Nanobody design against the cyclin N-terminal domain of Cig2

The starting design was a 124-residue nanobody (VHH) modelled with all three CDR loops against the cyclin N-terminal domain of Cig2, a G2/mitotic-specific cyclin from Schizosaccharomyces pombe. All structures and changes in binding were computed, and none was confirmed by measurement.

Target sequence: EIFEYIRKLDLKCLPNPKYMDQQKELTWKMREILNEWLVEIHSNFCLMPETLYLAVNIIDRFLSRRSCSLSKFQLTGITALLIASKYEEVMCPSIQNFVYMTDGAFTVEDVCVAERYMLNVLNFDLS

Starting binder: DVQLVESGGGLVQPGGSLRLSCAASGFTASALAMGWFRQAPGKEREFIGAINRGGGRTYYAVSEKGRFTISRDNSKNTLYLQMNSLRPEDTAVYYCAASLNFRALRRESHVAYWGQGTLVTVSS

Predicted complex (target, then binder):
Amino acid sequence: EIFEYIRKLDLKCLPNPKYMDQQKELTWKMREILNEWLVEIHSNFCLMPETLYLAVNIIDRFLSRRSCSLSKFQLTGITALLIASKYEEVMCPSIQNFVYMTDGAFTVEDVCVAERYMLNVLNFDLS
Amino acid sequence: DVQLVESGGGLVQPGGSLRLSCAASGFTASALAMGWFRQAPGKEREFIGAINRGGGRTYYAVSEKGRFTISRDNSKNTLYLQMNSLRPEDTAVYYCAASLNFRALRRESHVAYWGQGTLVTVSS
Repeated sequence: EIFEYIRKLDLKCLPNPKYMDQQKELTWKMREILNEWLVEIHSNFCLMPETLYLAVNIIDRFLSRRSCSLSKFQLTGITALLIASKYEEVMCPSIQNFVYMTDGAFTVEDVCVAERYMLNVLNFDLS
Repeated sequence: DVQLVESGGGLVQPGGSLRLSCAASGFTASALAMGWFRQAPGKEREFIGAINRGGGRTYYAVSEKGRFTISRDNSKNTLYLQMNSLRPEDTAVYYCAASLNFRALRRESHVAYWGQGTLVTVSS
């Protein structure tokens, strides 16, 4: 009874736990690799734990709603961390710092476009 | 399905050179960082080096600096390893690897895709 209410809220506000079955190019192994990379960036930037938790949630919610190519997966991850940082941090690192961590894979413009797209997909509903 | 297929291995004399190739299929090569590992008989697989998605940045294990060159041609979905001044201790199975990013390739557990390997034997 209370579990059903909590579960309804979880389904409404939380990602689909089986979303990877619907992803053509991604696997849970790749998701784990992305997480480890985000942990390294989080540590390097001295971000709060809440920022990493929100970033992981953003990624999982986004991937529950949209398919993502391998070529955009790292971009999705770094952009989610940027979004989470803007929301949780008193002093958010600059976008250039986030782009630097991609080792030349993406530009500032790529991240800006991705940020707008991801926020639109999530209906600006950050928890 | 993602596949990595190495070629170019064989027998070479000490002091010689050899160029390995790795053909990638099932993804656009520019989607992933790529690199090389090797495994000598009775030893653990060791990292040789990696190259980023665009091909502009490389990283090499310290022990291999100066003898090996990694490059890629994204128009052909192919990764290369040029090996010079080969020594008997370079005898190993050489593996192509791919993963999400440049830094993941430094750790075997973070490699997403492996090739089947190509044997290089350095011997008189």

Numbering is sequential along each chain and follows no antibody scheme. In CDR1, Ala31 and Leu32 lay against target Leu70. In CDR2, Arg53 spanned target Ser71, Ala105 and Phe106, while Asn52 and Arg57 held target Asp103. CDR3 set Leu100 among target Met30, Ile33, Leu34, Phe73 and Gln74, and also reached target Lys29, Glu36, Trp37 and Asp103.

Round 1 tried N101H/F102I/H110Y in CDR3, where the old residues rested on target Trp37, Asp103 and Glu36, respectively. Relative to the start, the swaps strengthened the predicted association, and this design became the current lead. His101 and Ile102 kept the same partners, while Tyr110 added packing on target Ile33 and a hydrogen bond to Glu36. Binder Arg103 also gained a salt bridge to target Glu40. Tyrosine plausibly suited this partly hydrophobic, partly acidic spot, though no swap was tested alone.

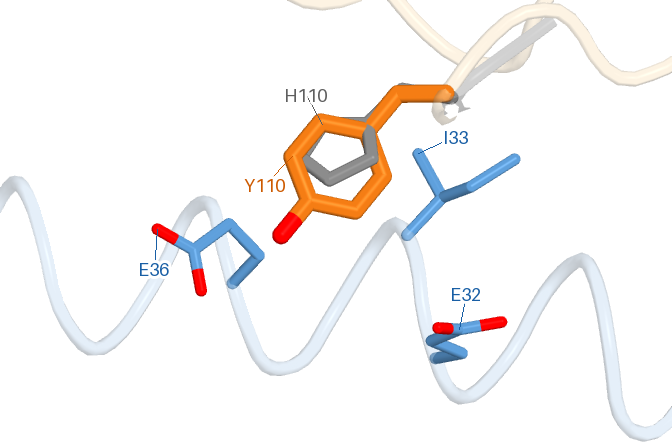
H110Y, with the old side chain in gray, the new one in orange and target Glu32, Ile33 and Glu36 in blue. These views use one predicted model apiece and draw its polar contacts as dashes; the text goes by what most predictions agree on, which may be fewer bonds.

Round 2 made R57N/S99T/R103S. Both arginines had formed salt bridges to target Asp103, Arg103 also to target Glu40, and Ser99 had grazed target Ile33. The prediction was that binding would be essentially untouched, so the lead stayed. Asn57 hydrogen-bonded to target Asp103 and Ser103 to target Glu40. Binder His101 gained hydrogen bonds to target Trp37 and the Met101 backbone, perhaps helping to offset the lost salt bridges and some lost packing.

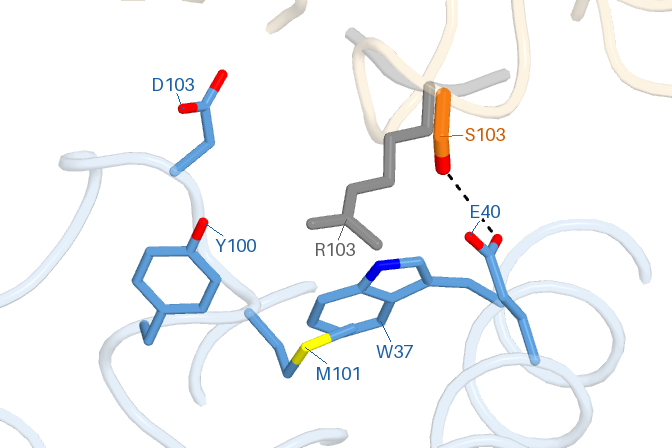
R103S with target Trp37, Glu40 and Asp103.

Round 3 introduced L100W/R103V/R107N. Leu100 had filled the hydrophobic patch around target Leu34 and Phe73, Arg103 had bridged target Glu40 and Asp103, and Arg107 had brushed target Glu36. The swaps rendered the binder far less potent in predicted binding and were dropped. The model could not place it reliably. Tryptophan may have been too bulky for the leucine site, but the two lost positive charges could also have mattered.

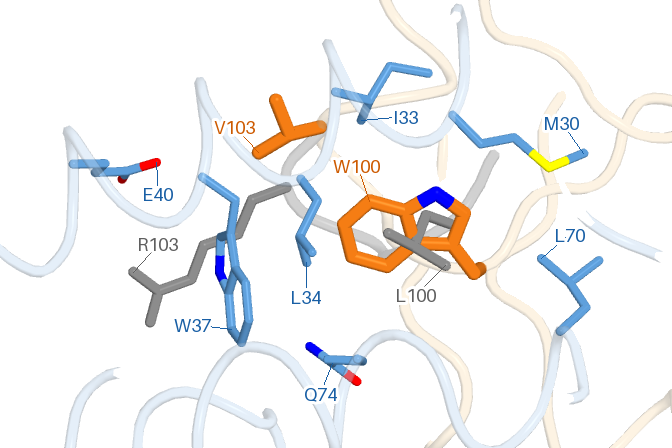
L100W/R103V with target Met30, Ile33, Leu34, Trp37 and Glu40.

Round 4 tested R53F/V111Y. Arg53 had hydrogen-bonded to the target Ser71 backbone and lain across Ser71, Ala105 and Phe106, while Val111 had scarcely reached target Lys29. Predicted binding placed the pair far below the current lead, which was kept. No dependable pose emerged. Phenylalanine cannot supply arginine's side-chain hydrogen bond, a possible cause that could not be separated from the added bulk at binder position 111.

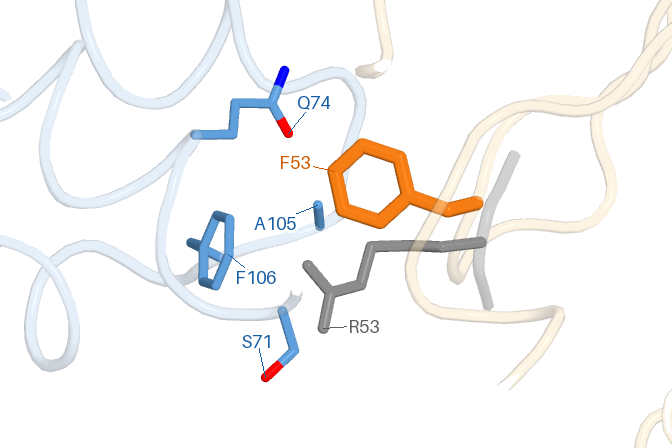
R53F with target Ser71, Gln74, Ala105 and Phe106.

Round 5 made the single swap H101R, where histidine had leaned on target Trp37. Relative to the current lead, it greatly weakened the predicted association and was discarded. Arg101 kept that contact and formed a salt bridge to target Glu40, but CDR2 lost its hydrogen bond to the target Asp103 backbone and its packing on Ser71 and Ala105. The longer side chain may have reached the acid by shifting the binder at CDR2's expense.

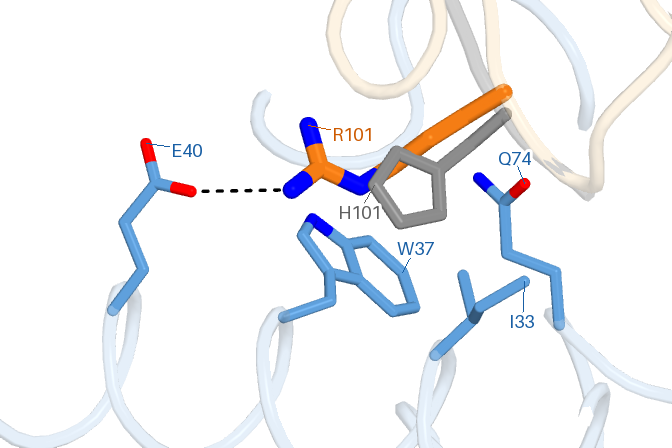
H101R with target Ile33, Trp37, Glu40 and Gln74.

Round 6 tried G54V at a CDR2 glycine with no consistent target contact. Binding was predicted to be improved, and the swap was carried forward. Val54 only skimmed target Gly104 and Ala105, while binder Arg53 moved its hydrogen bond from the backbone of target Ser71 to that of Ala105. With so little new contact, the benefit may have come from restricting a flexible loop.

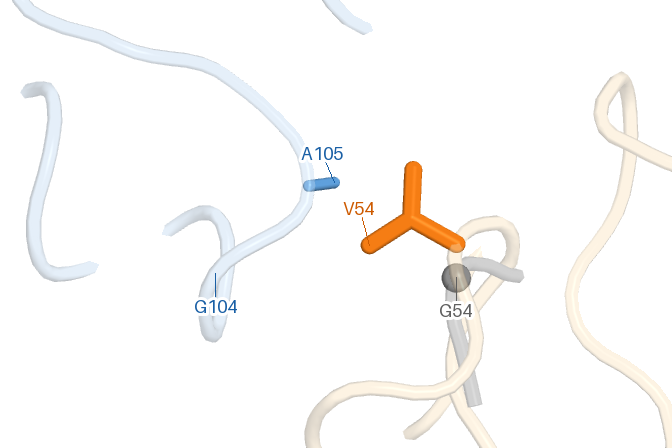
G54V with target Gly104 and Ala105.

Round 7 made F27K/A31Y in CDR1, where Phe27 had brushed target Leu70 and Ala31 had sat against target Leu70 and Ser71. The pair left the binder neither more nor less potent in predicted binding and was not kept. Tyr31 had the same partners as alanine, and Lys27 found no lasting one. Binder Thr28 gained contact with target Glu25 while binder Leu32 lost target Leu70, suggesting a roughly even trade.

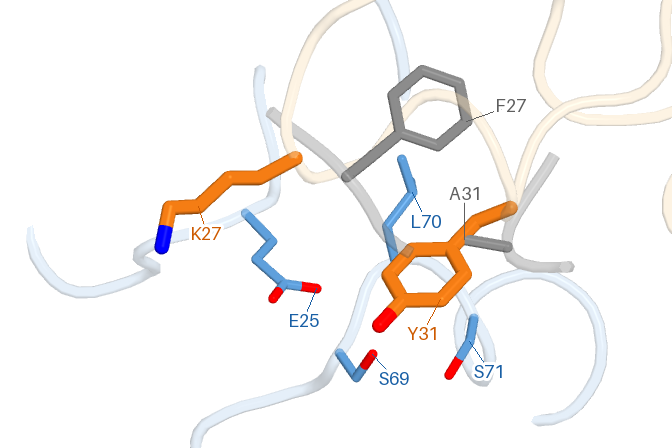
F27K/A31Y with target Glu25, Ser69, Leu70 and Ser71.

Round 8 tested R57K, at an arginine that had packed against target Asp103 and paired with its charge. The prediction placed it about level with the current lead, so arginine stayed. Lysine reproduced both contacts, suggesting that either positive side chain could serve here.

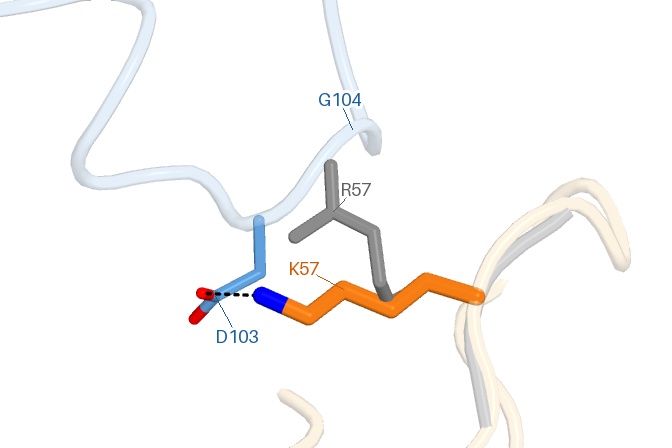
R57K with target Asp103 and Gly104.

Round 9 introduced R103S/A104L. Arg103 had bridged target Glu40 and Asp103, and Ala104 had only grazed target Ile33. Relative to the current lead, the pair slightly strengthened the predicted association and was adopted. Ser103 hydrogen-bonded to target Glu40, Leu104 settled against target Glu36 and Trp37, and binder Asn52 gained a hydrogen bond to target Asp103. Leucine's larger nonpolar surface and the new hydrogen bonds probably made up for the lost salt bridges.

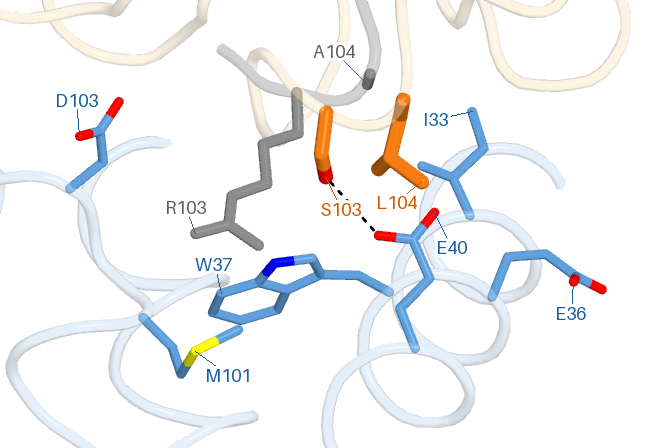
R103S/A104L with target Glu36, Trp37, Glu40 and Asp103.

Round 10 made R57N/S99T/I102R. Arg57 had formed a salt bridge to target Asp103, which binder Ile102 by then hardly touched, and Ser99 had brushed target Ile33. Binding was predicted to be slightly improved, and all three swaps entered the lead. Arg102 took over the salt bridge, Asn57 hydrogen-bonded to the same aspartate, and Thr99 remained peripheral. The positive charge may have been better placed in CDR3 than in CDR2, though that move was not isolated.

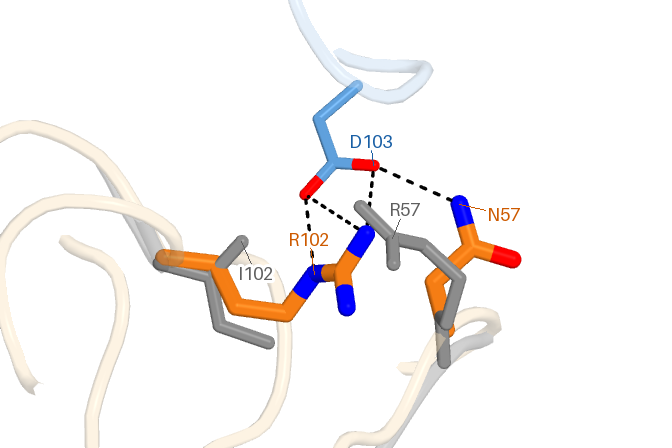
R57N/I102R with target Asp103.

Round 11 tried R53I/S103H/L104K. Arg53 had held target Ser71, Ala105 and Phe106, Ser103 had bonded to target Glu40, and Leu104 had covered target Glu36 and Trp37. The swaps rendered the binder far less potent in predicted binding and were dropped. The pose was too uncertain to assign contacts. Losing arginine's hydrogen bond, enlarging the serine and putting a charge in place of leucine could each have contributed.

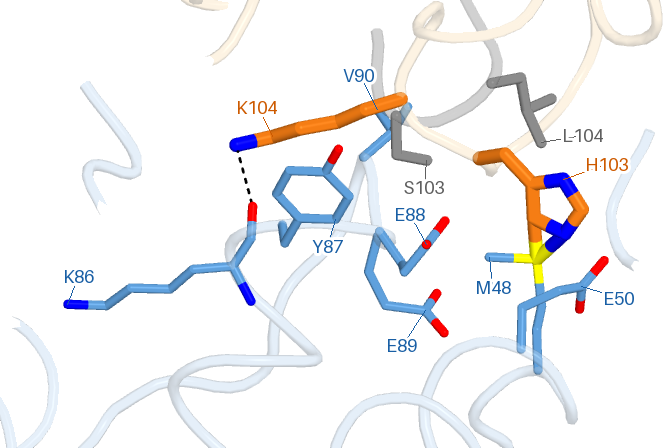
S103H/L104K, with the earlier binder overlaid on the new pose, near target Met48, Glu50 and Lys86 through Val90.

Round 12 tested G56T/S109E. Gly56 had made no regular contact, and Ser109 had hydrogen-bonded through its backbone to target Lys29. Predicted binding placed the pair about level with the current lead, which stayed. Thr56 found no steady partner, and Glu109 kept the backbone bond, which needs no particular side chain. Changes elsewhere, including a salt bridge from binder Arg107 to target Glu36, brought no evident net benefit.

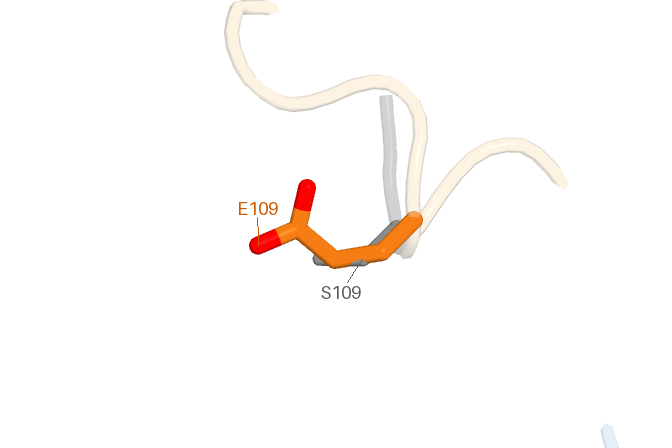
S109E, with no target residue near enough to be drawn.

Round 13 made A29F/S109E, pairing the same swap at Ser109, still bonded to target Lys29, with one at a CDR1 alanine that lacked steady contact. Relative to the current lead, the swaps slightly strengthened the predicted association and were kept. Phe29 also lacked a steady partner, Glu109 retained the backbone bond, and binder Leu100 lost a contact with target Trp37. These contacts did not explain the gain.

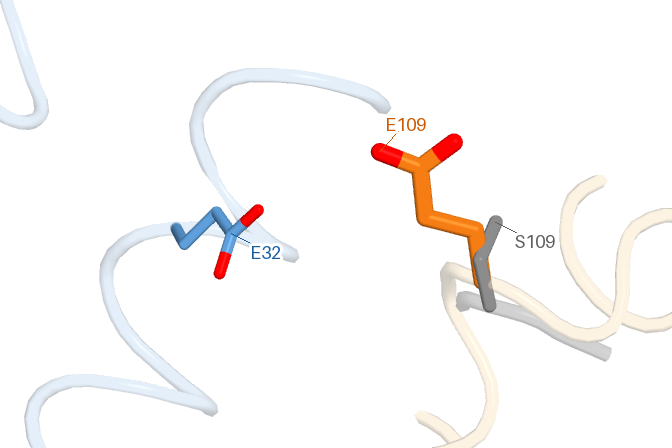
S109E with target Glu32.

Round 14 introduced H101M/R102Y. His101 had touched target Trp37 and Asp103 and hydrogen-bonded to the target Met101 backbone, while Arg102 had formed a salt bridge to target Asp103. Binding was predicted to be compromised, and the lead stood. The new methionine lay against target Trp37 and Gln74 without that hydrogen bond, and Tyr102 met target Asp103 with packing and a hydrogen bond. Losing histidine's bond, the charge pair or both was the likely cost.

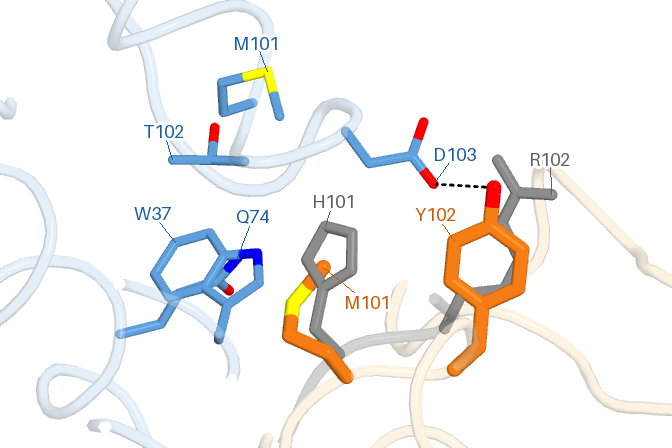
H101M/R102Y with target Trp37, Gln74, Met101 and Asp103.

The best design was the lead from round 13, which carried A29F/G54V/R57N/S99T/N101H/F102R/R103S/A104L/S109E/H110Y. It was predicted to bind far better than the start, with a confidently modelled interface.

Final binder: DVQLVESGGGLVQPGGSLRLSCAASGFTFSALAMGWFRQAPGKEREFIGAINRVGGNTYYAVSEKGRFTISRDNSKNTLYLQMNSLRPEDTAVYYCAATLHRSLLRREEYVAYWGQGTLVTVSS

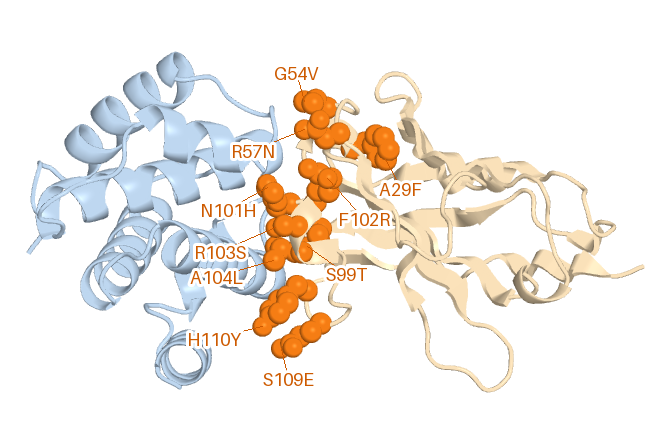
The final complex, with the target in pale blue, the binder in pale orange and side chains that differ from the start as orange spheres.

Overall, the predictions favored a binder with nonpolar packing against the target helices and well-placed partners for the nearby acids. In CDR3, that meant leucine at 100 for target Met30, Leu34 and Phe73, leucine at 104 for target Glu36 and Trp37, and a compact hydrogen-bonding ring, histidine, at 101. Hydroxyl groups at binder positions 103 and 110 served target Glu40 and Glu36, while binder Arg102, Asn52 and Asn57 surrounded target Asp103. CDR2 was favored with arginine at 53, spanning target Ser71, Ala105 and Phe106, and with valine over glycine at 54. CDR1 supplied nonpolar cover for target Leu70.

The predictions argued against arginine at binder position 101, despite its extra salt bridge. They also disfavored designs that replaced binder Arg53 with a hydrophobic residue, enlarged Leu100, put lysine at 104, or gave up His101 and Arg102 together, although each of those warnings came from swaps made in combination.